A single loop histidine stood out in an otherwise helical site on the target, an HPt domain-containing protein from Pseudomonadota. The binder was a nanobody, numbered here sequentially along its chain rather than by an antibody scheme. Nothing was measured at the bench: all structures and effects on binding were computed.

Target sequence: MSEPQNPGSPGATPPSAPAGLDAVALGRLRELDPDGRHGVLQRVLTAFETSLSRMLVQLAAEREGGNAAVVAGVAHTLKSSSASVGALELARACAEVEHRLRTGEPGSLGGDIERLTLAGESALATVRAMLRP

Starting nanobody, the first parent: QVQLVESGGGLVRPGGSLRLSCAASGSTLIALLRGWYRQAPGKQRELVARIFFDGLTNYADSVKGRFTISRDNAKNAVYLQMNSLKPEDTAVYYCNAFYVSYGGYEYWGQGTQVTVSS

Structure prediction before any mutation:
């Protein structure tokens, strides 16, 4: 997969790798348990996977005429936890959606839900790949 | 939401002892780990002692054999027994708690001053 194509055939498919979790955030988690003996990283990622899965179900339920308070609650909860595990795009999406819903800035709840869902599904896939190498 | 409050700091002579306490409020969950850190003037904050949910502990080399971390889950508290104190133990001591709810996050106390001086 990562091997380069031969130079005589430039029709090489660009390498595609899923975005990883931020190395700085993961490094902070590893420092809590440097030997890995207490399973801190695995426990944190497992808790995040469970929470994110549940919240994606909550967002799907709000897709048609949904409740802005529920969407804001999801964004609030995921903002800090996604930052902690290094899911930085999801963290940014959560912060921006929460801010827009709190302040009434222009946008649509449907657009908010779609943005959180796309970022959340990407983060979920990344975390699951890390939990099942 | 979770608040940590340290107590038990103060002034003590070299060779003396102090016991720090850290009470947690705002959650009934058991933290994955609790810890004590310290920061002396002009220095970076450093780990002193850590206790995991299963009771295992880590200590900085500079305090091994002199300091003991312990936990009381019924009171939602952690303690740091500090014996054979030295002037170099002078610092602000902070407790922390790390929870895995939603993927993990950390809380810090406001700190308590420990001064070891003649």
């Amino acid at each position: 997969m990562s091997e380069p194509q031969n130079p005589g055939s430039p029709g090489a498919t660009p390498p595609s790798a899923p975005a990883g979790l931020d190395a700085v955030a993961l490094g902070r988690l590893r420092e809590l348990d440097p030997d890995g003996r207490h399973g801190v990283l695995q426990r944190v990622l497992t808790a995040f996977e469970t929470s994110l899965s549940r919240m994606l179900v909550q967002l799907a339920a709000e897709r048609e005429g949904g409740n802005a308070a529920v969407v804001a609650g999801v964004a609030h909860t995921l903002k800090s936890s996604s930052a902690s595990v290094g899911a930085l795009e999801l963290a940014r999406a959560c912060a921006e959606v929460e801010h827009r819903l709190r302040t009434g800035e222009p946008g649509s709840l449907g657009g908010d839900i779609e943005r959180l869902t796309l970022a959340g599904e990407s983060a979920l896939a990344t975390v699951r790949a890390m939990l099942r190498p | 939401q979770v608040q940590l409050v340290e107590s038990g700091g103060g002034l003590v002579r070299p060779g003396g002892s102090l016991r720090l306490s850290c009470a947690a409020s705002g959650s009934t969950l058991i933290a994955l780990l609790r810890g004590w850190y310290r920061q002396a003037p002009g220095k970076q904050r450093e780990l002193v002692a850590r206790i995991f949910f299963d009771g295992l502990t880590n200590y900085a080399d500079s305090v091994k054999g002199r300091f003991t971390i312990s936990r009381d889950n019924a009171k939602n508290a952690v303690y740091l027994q500090m014996n054979s104190l030295k002037p170099e133990d002078t610092a602000v001591y902070y407790c922390n708690a790390f929870y895995v709810s939603y993927g993990g996050y950390e809380y810090w106390g406001q700190g308590t001053q420990v001064t070891v001086s003649s």

Round 1, F52L+V100I, was predicted to diminish binding sharply. In the parent, Phe52 of CDR2 lay against target His38 and Val40, and Val100 of CDR3 against target Val44. Both substitutions stayed hydrophobic, suggesting that shape mattered, but the variant could not be placed reliably.

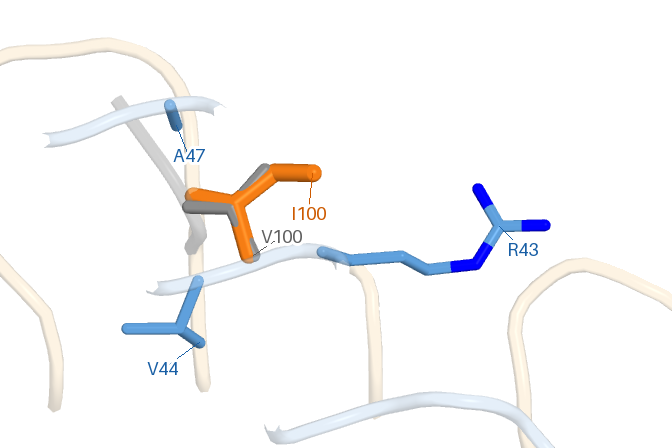
V100I overlaid on the parent's pose, with the old side chain gray, the new one orange, and target Arg43, Val44 and Ala47 blue. Throughout, dashed lines are the polar contacts of just the one model drawn; only those that persist from model to model count as bonds in the text.

In round 2, R50E+Y102F diminished predicted binding. Arg50 in CDR2 had packed against target Leu32 and hydrogen-bonded to its backbone, a bond glutamate could not donate. Tyr102 in CDR3, resting on target Ser51, Met55 and Thr77, lost its hydroxyl. No dependable pose showed which change mattered.

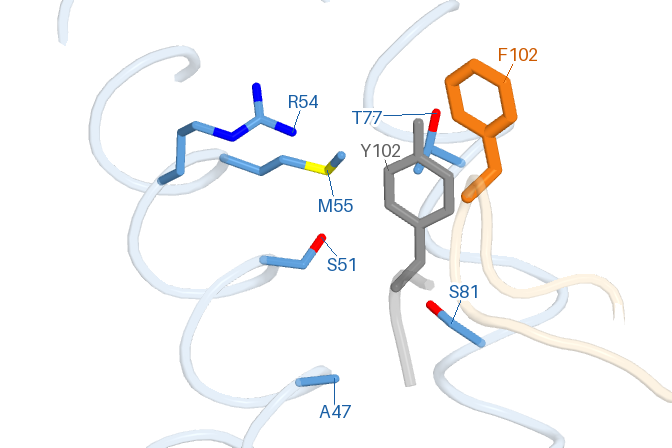
Y102F on the parent's pose, near target Ser51, Met55 and Thr77.

L32V+F52G, in round 3, was predicted to diminish binding greatly. The binder's own Leu32, in CDR1, had shared target Val40 with Phe52. Shortening one side chain and deleting the other probably uncovered that hydrophobic patch.

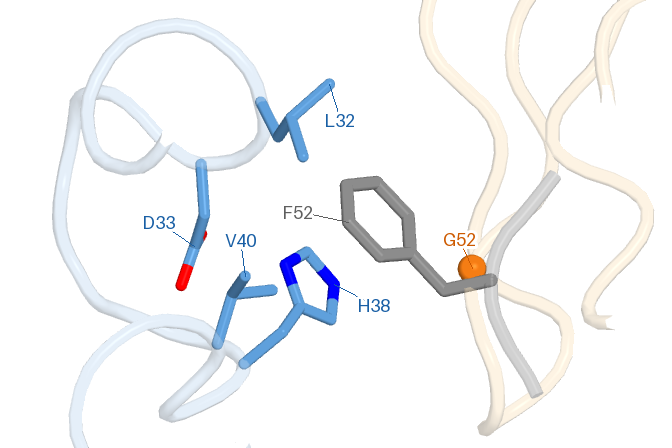
F52G on the parent's pose, near target His38 and Val40.

Round 4 tried L32Y+G104V, which was expected to diminish binding. A bulky, partly polar ring replaced the leucine on target Val40, and CDR3 Gly104, whose backbone hydrogen-bonded to target Ser84, gained a branched side chain. The pose was uncertain, and the two effects could not be separated.

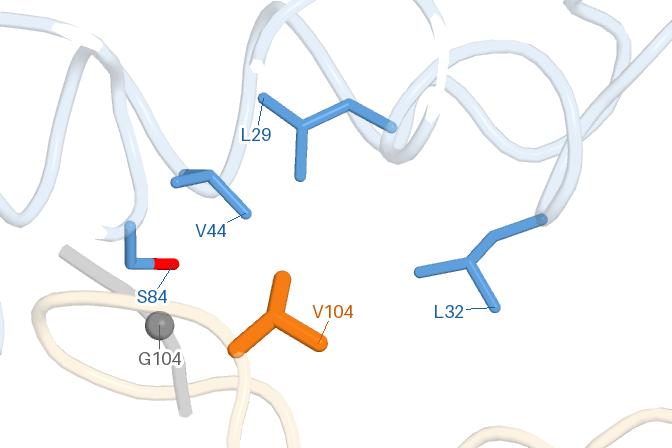
G104V beside target Leu29, Leu32, Val44 and Ser84.

Predicted binding diminished steeply with F98R+Y102G in round 5. Phe98 in CDR3 had nestled against target Leu29, Leu32 and Val44, a nonpolar surface ill suited to a charge. Glycine at binder position 102 also removed the ring that had covered target Met55 and its neighbours.

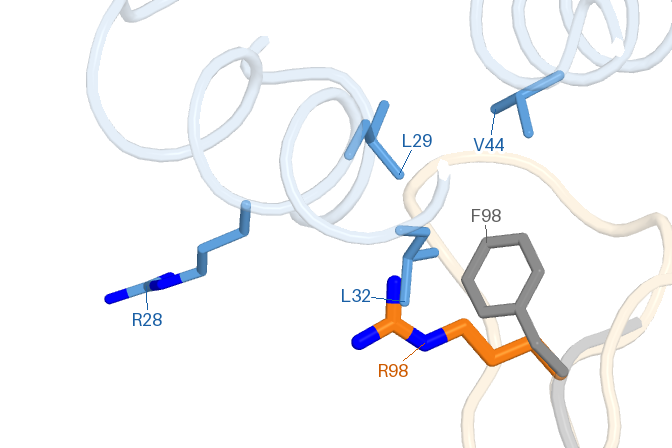
F98R on the parent's pose, near target Arg28, Leu29, Leu32 and Val44.

Round 6, L56S+F98I, was predicted to diminish binding severely. Leu56 in CDR2 had leaned on target His38, and serine offered far less surface. Isoleucine kept binder position 98 nonpolar but perhaps lacked the ring's reach toward the target leucines.

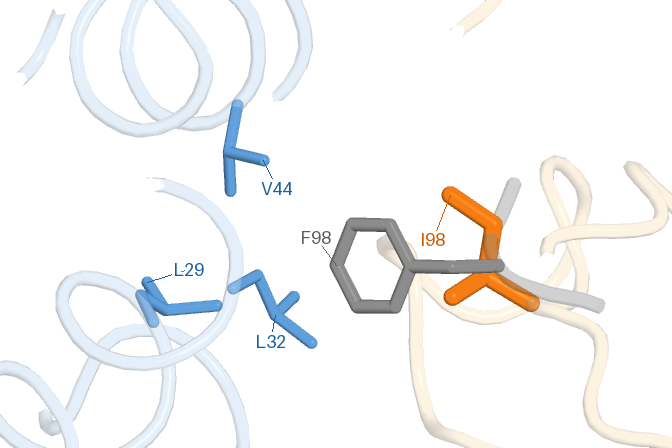
F98I on the parent's pose, near target Leu29, Leu32 and Val44.

With R50Y+L56R in round 7, modelled binding diminished. Tyrosine may not have reproduced the arginine's bond to the backbone of target Leu32, while a charged side chain replaced the leucine against target His38. The new contacts remained uncertain.

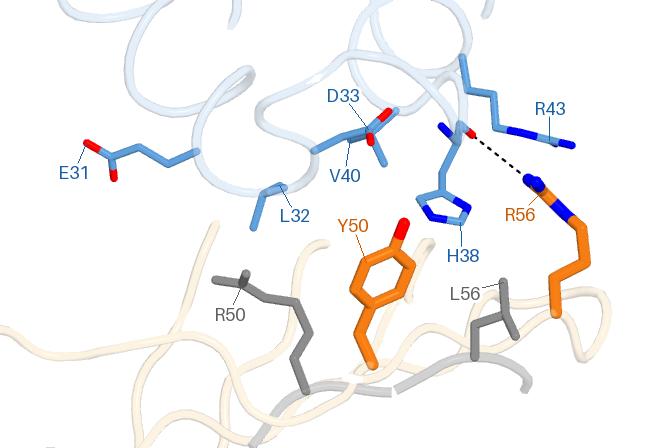
R50Y+L56R beside target Glu31, Leu32, Asp33 and His38.

Round 8 brought D54E+G103T and was predicted to diminish binding. Asp54 in CDR2 had only grazed target His38, and Gly103 in CDR3 had lightly brushed target Val44, Ala47, Phe48, Ser81, Ser84 and Val85. A glycine so enclosed may have left no room for threonine.

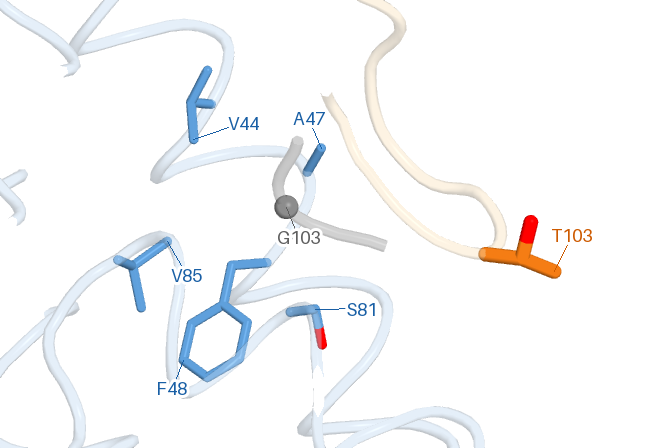
G103T on the parent's pose, near target Val44, Ala47, Phe48 and Ser81.

In round 9, D54S+G104V was predicted to boost binding greatly. Binder Val104 kept the backbone hydrogen bond to target Ser84 and added packing against Leu29, Val44 and Ser84, while binder Phe98 gave up its contacts with target Leu29 and Val44. Ser54, like the aspartate, only skimmed target His38.

Valine filling a hydrophobic space seemed the likeliest explanation, but neither substitution was tested alone. G104V had also appeared in round 4, so either L32Y had masked its benefit or D54S contributed here. This variant became the parent.

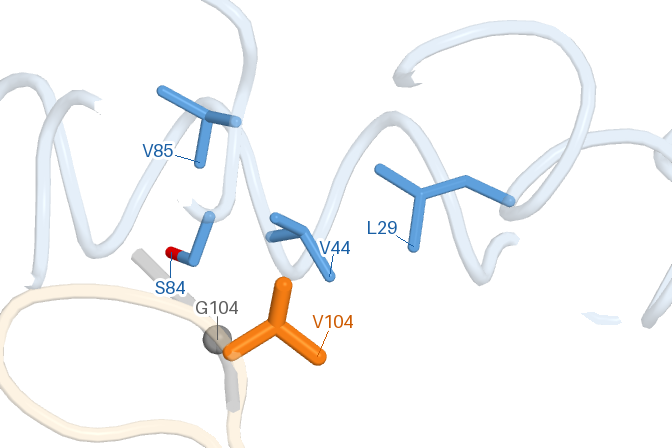
G104V beside target Leu29, Val44, Ser84 and Val85.

Round 10, F52N+L56V, strongly diminished predicted binding relative to the new parent. Both CDR2 residues had pressed against target His38, with Phe52 also reaching Val40. A small polar amide and a shorter valine probably covered that patch poorly.

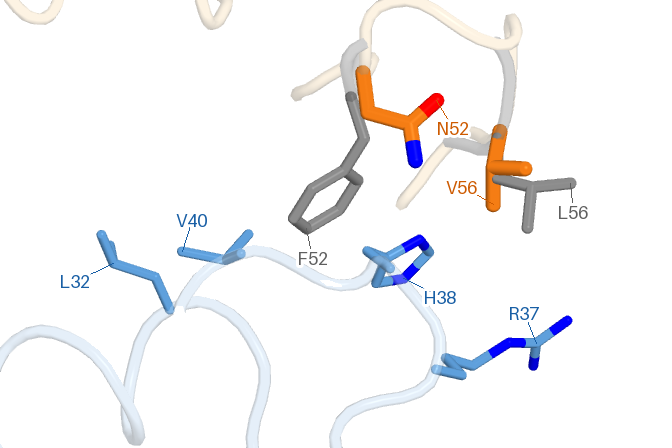
F52N+L56V on the parent's pose, near target His38 and Val40.

R50K+G103H followed in round 11 and was predicted to diminish binding sharply. In this parent, binder Arg50 made only glancing contact with target Leu32, as did binder Gly103 with target Ser81 and Ser84. Lysine preserved the charge, so crowding by the histidine was a plausible cause, though unconfirmed.

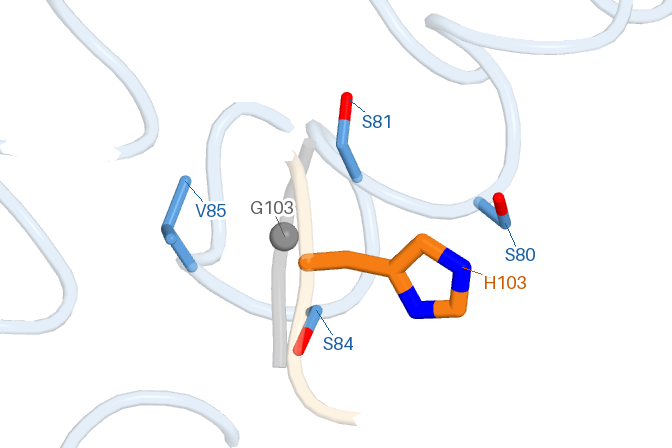
G103H beside target Ser80, Ser81, Ser84 and Val85.

In round 12, S54P+Y102F was expected to diminish binding greatly. Binder Ser54 hardly met target His38, so lost contact there explained little, although proline could have distorted CDR2. Alternatively, the Tyr102 hydroxyl, also removed in round 2, may have suited the polar target residues Ser51 and Thr77.

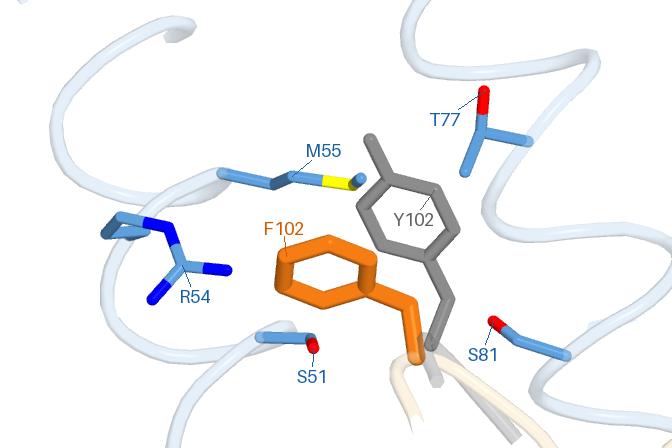
Y102F on the parent's pose, near target Ser51, Met55 and Thr77.

Round 13 tried L33I+L56H, which was predicted to boost binding. Leu33 in CDR1 had packed against target Leu32, and isoleucine kept that contact while adding Val40, perhaps because its branching fitted better between them. Binder His56 lay against target His38, as the leucine had. The new contact pointed toward Ile33 without isolating it, and both substitutions entered the parent.

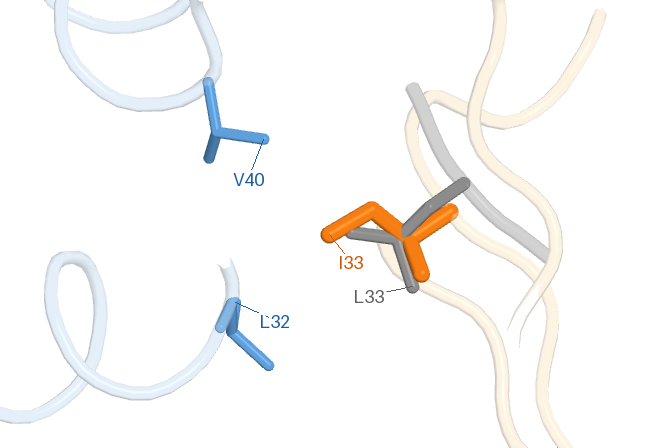
L33I beside target Leu32 and Val40.

With S101E+Y102K in round 14, computed binding diminished steeply. Ser101 in CDR3 had only brushed target Ala47, whereas Tyr102 lay across target Ser51, Met55 and Thr77. A flexible, charged lysine was probably a poor replacement for that ring, and the glutamate's part was unclear.

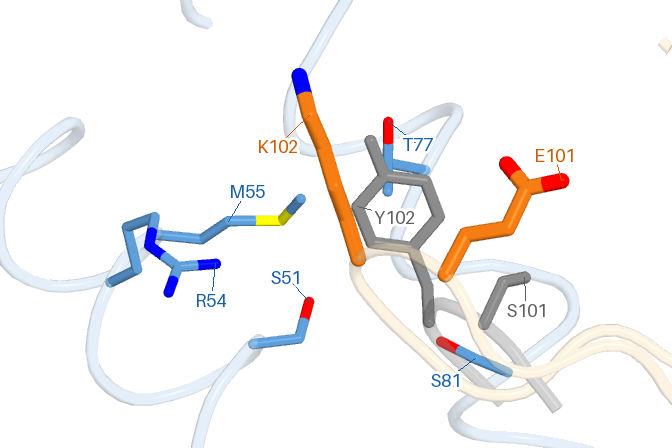
S101E+Y102K beside target Ser51, Arg54, Met55 and Thr77.

Round 15, I33F+F52N, was predicted to diminish binding severely. Phenylalanine may have been too large where binder Ile33 met target Leu32 and Val40, and asparagine again took the aromatic ring away from target His38 and Val40.

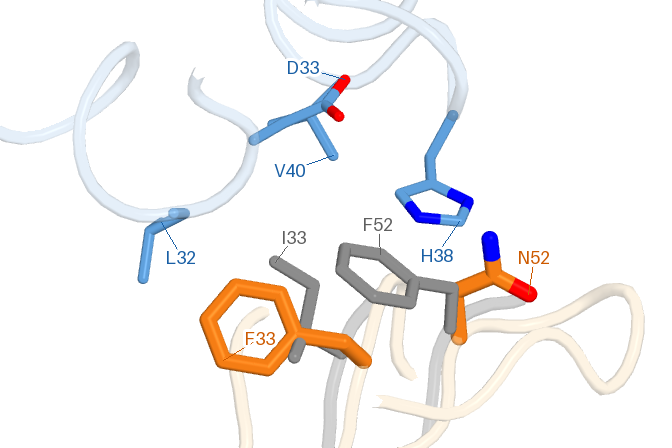
I33F+F52N on the parent's pose, near target Leu32, His38 and Val40.

F52S+Y105S, in round 16, greatly diminished predicted binding. Besides losing Phe52 from the target His38 patch, the binder lost CDR3 Tyr105, which had both packed against and hydrogen-bonded to target Ser80. Serine retained a hydroxyl but probably lacked the reach.

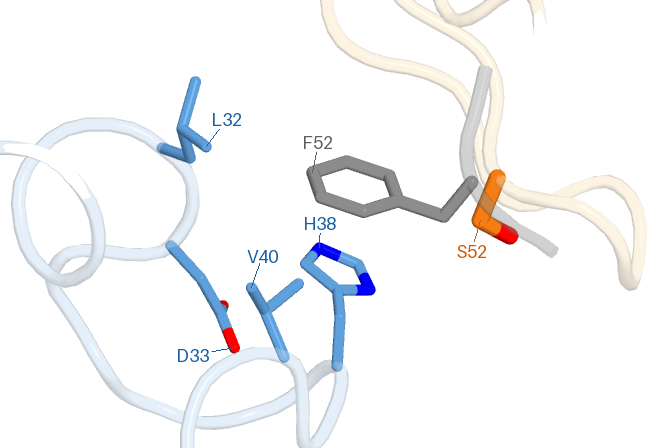
F52S on the parent's pose, near target His38 and Val40.

In round 17, F52Y+F53L was predicted to diminish binding sharply. Tyrosine kept the ring facing target His38 and Val40 but added a hydroxyl that may not have fitted. Phe53 in CDR2 had rested against target Arg43, and leucine lacked the aromatic face that often suits arginine. Either change could have been responsible.

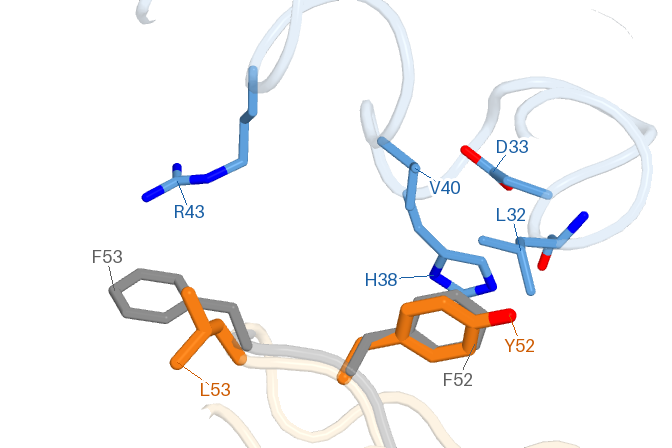
F52Y+F53L on the parent's pose, near target His38, Val40 and Arg43.

Round 18 tried F98M+G103T, and modelled binding diminished greatly. Flexible methionine replaced the binder ring still packed against target Leu32. Threonine, as in round 8, may have crowded the target helix around Ser81 and Ser84 or strained the CDR3 backbone.

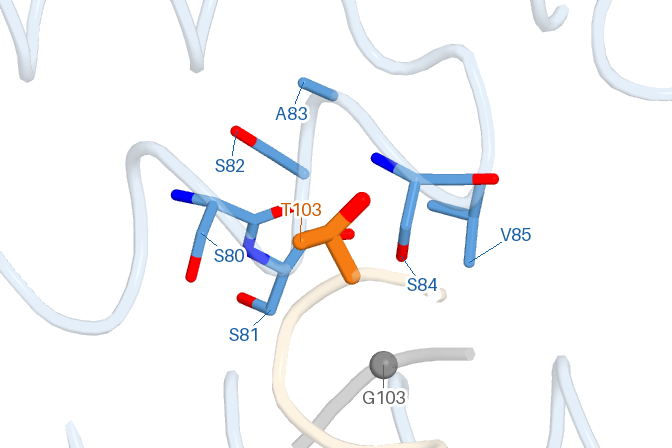
G103T on the parent's pose, near target Ser80, Ser81, Ser84 and Val85.

The best design overall was the round 13 variant, carrying L33I+D54S+L56H+G104V. Together these substitutions were predicted to boost binding greatly over the start, with moderate confidence in the modelled interface.

Final nanobody: QVQLVESGGGLVRPGGSLRLSCAASGSTLIALIRGWYRQAPGKQRELVARIFFSGHTNYADSVKGRFTISRDNAKNAVYLQMNSLKPEDTAVYYCNAFYVSYGVYEYWGQGTQVTVSS

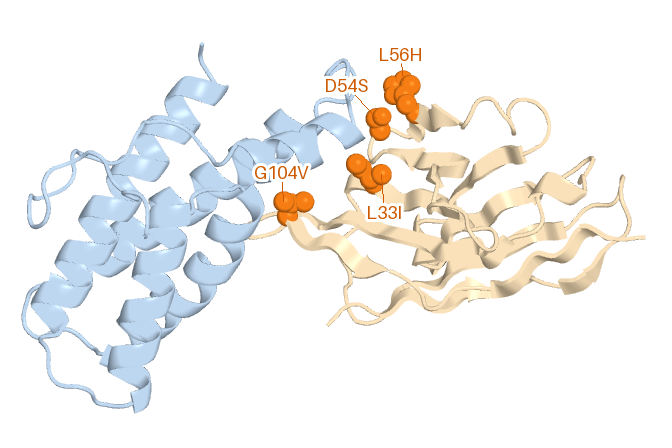
The whole final complex, with the target pale blue, the binder pale orange and the side chains of L33I+D54S+L56H+G104V as orange spheres.

The predictions favored close hydrophobic cover of target Leu29, Leu32, Val40 and Val44, supplied by the binder's branched Ile33, Val100 and Val104 and the ring of Phe98. Around target His38 they favored binder Phe52 and His56, with a small Ser54 nearby, while binder Phe53 and Leu32 lay against target Arg43. On the more polar side, binder Tyr102 covered target Ser51, Met55 and Thr77, and hydrogen bonds joined binder Tyr105 to target Ser80 and the Val104 backbone to target Ser84.

The predictions disfavored every variant that replaced binder Arg50, Phe52, Phe98 or Tyr102, even conservatively, or that put a side chain on Gly103. Because substitutions came in pairs and none of the losing variants gave a trustworthy pose, these cautions remained inferences. The favored pattern was to keep the aromatic contacts and that glycine, avoid charges on the nonpolar patch, and fill the neighbouring space with compact, branched side chains.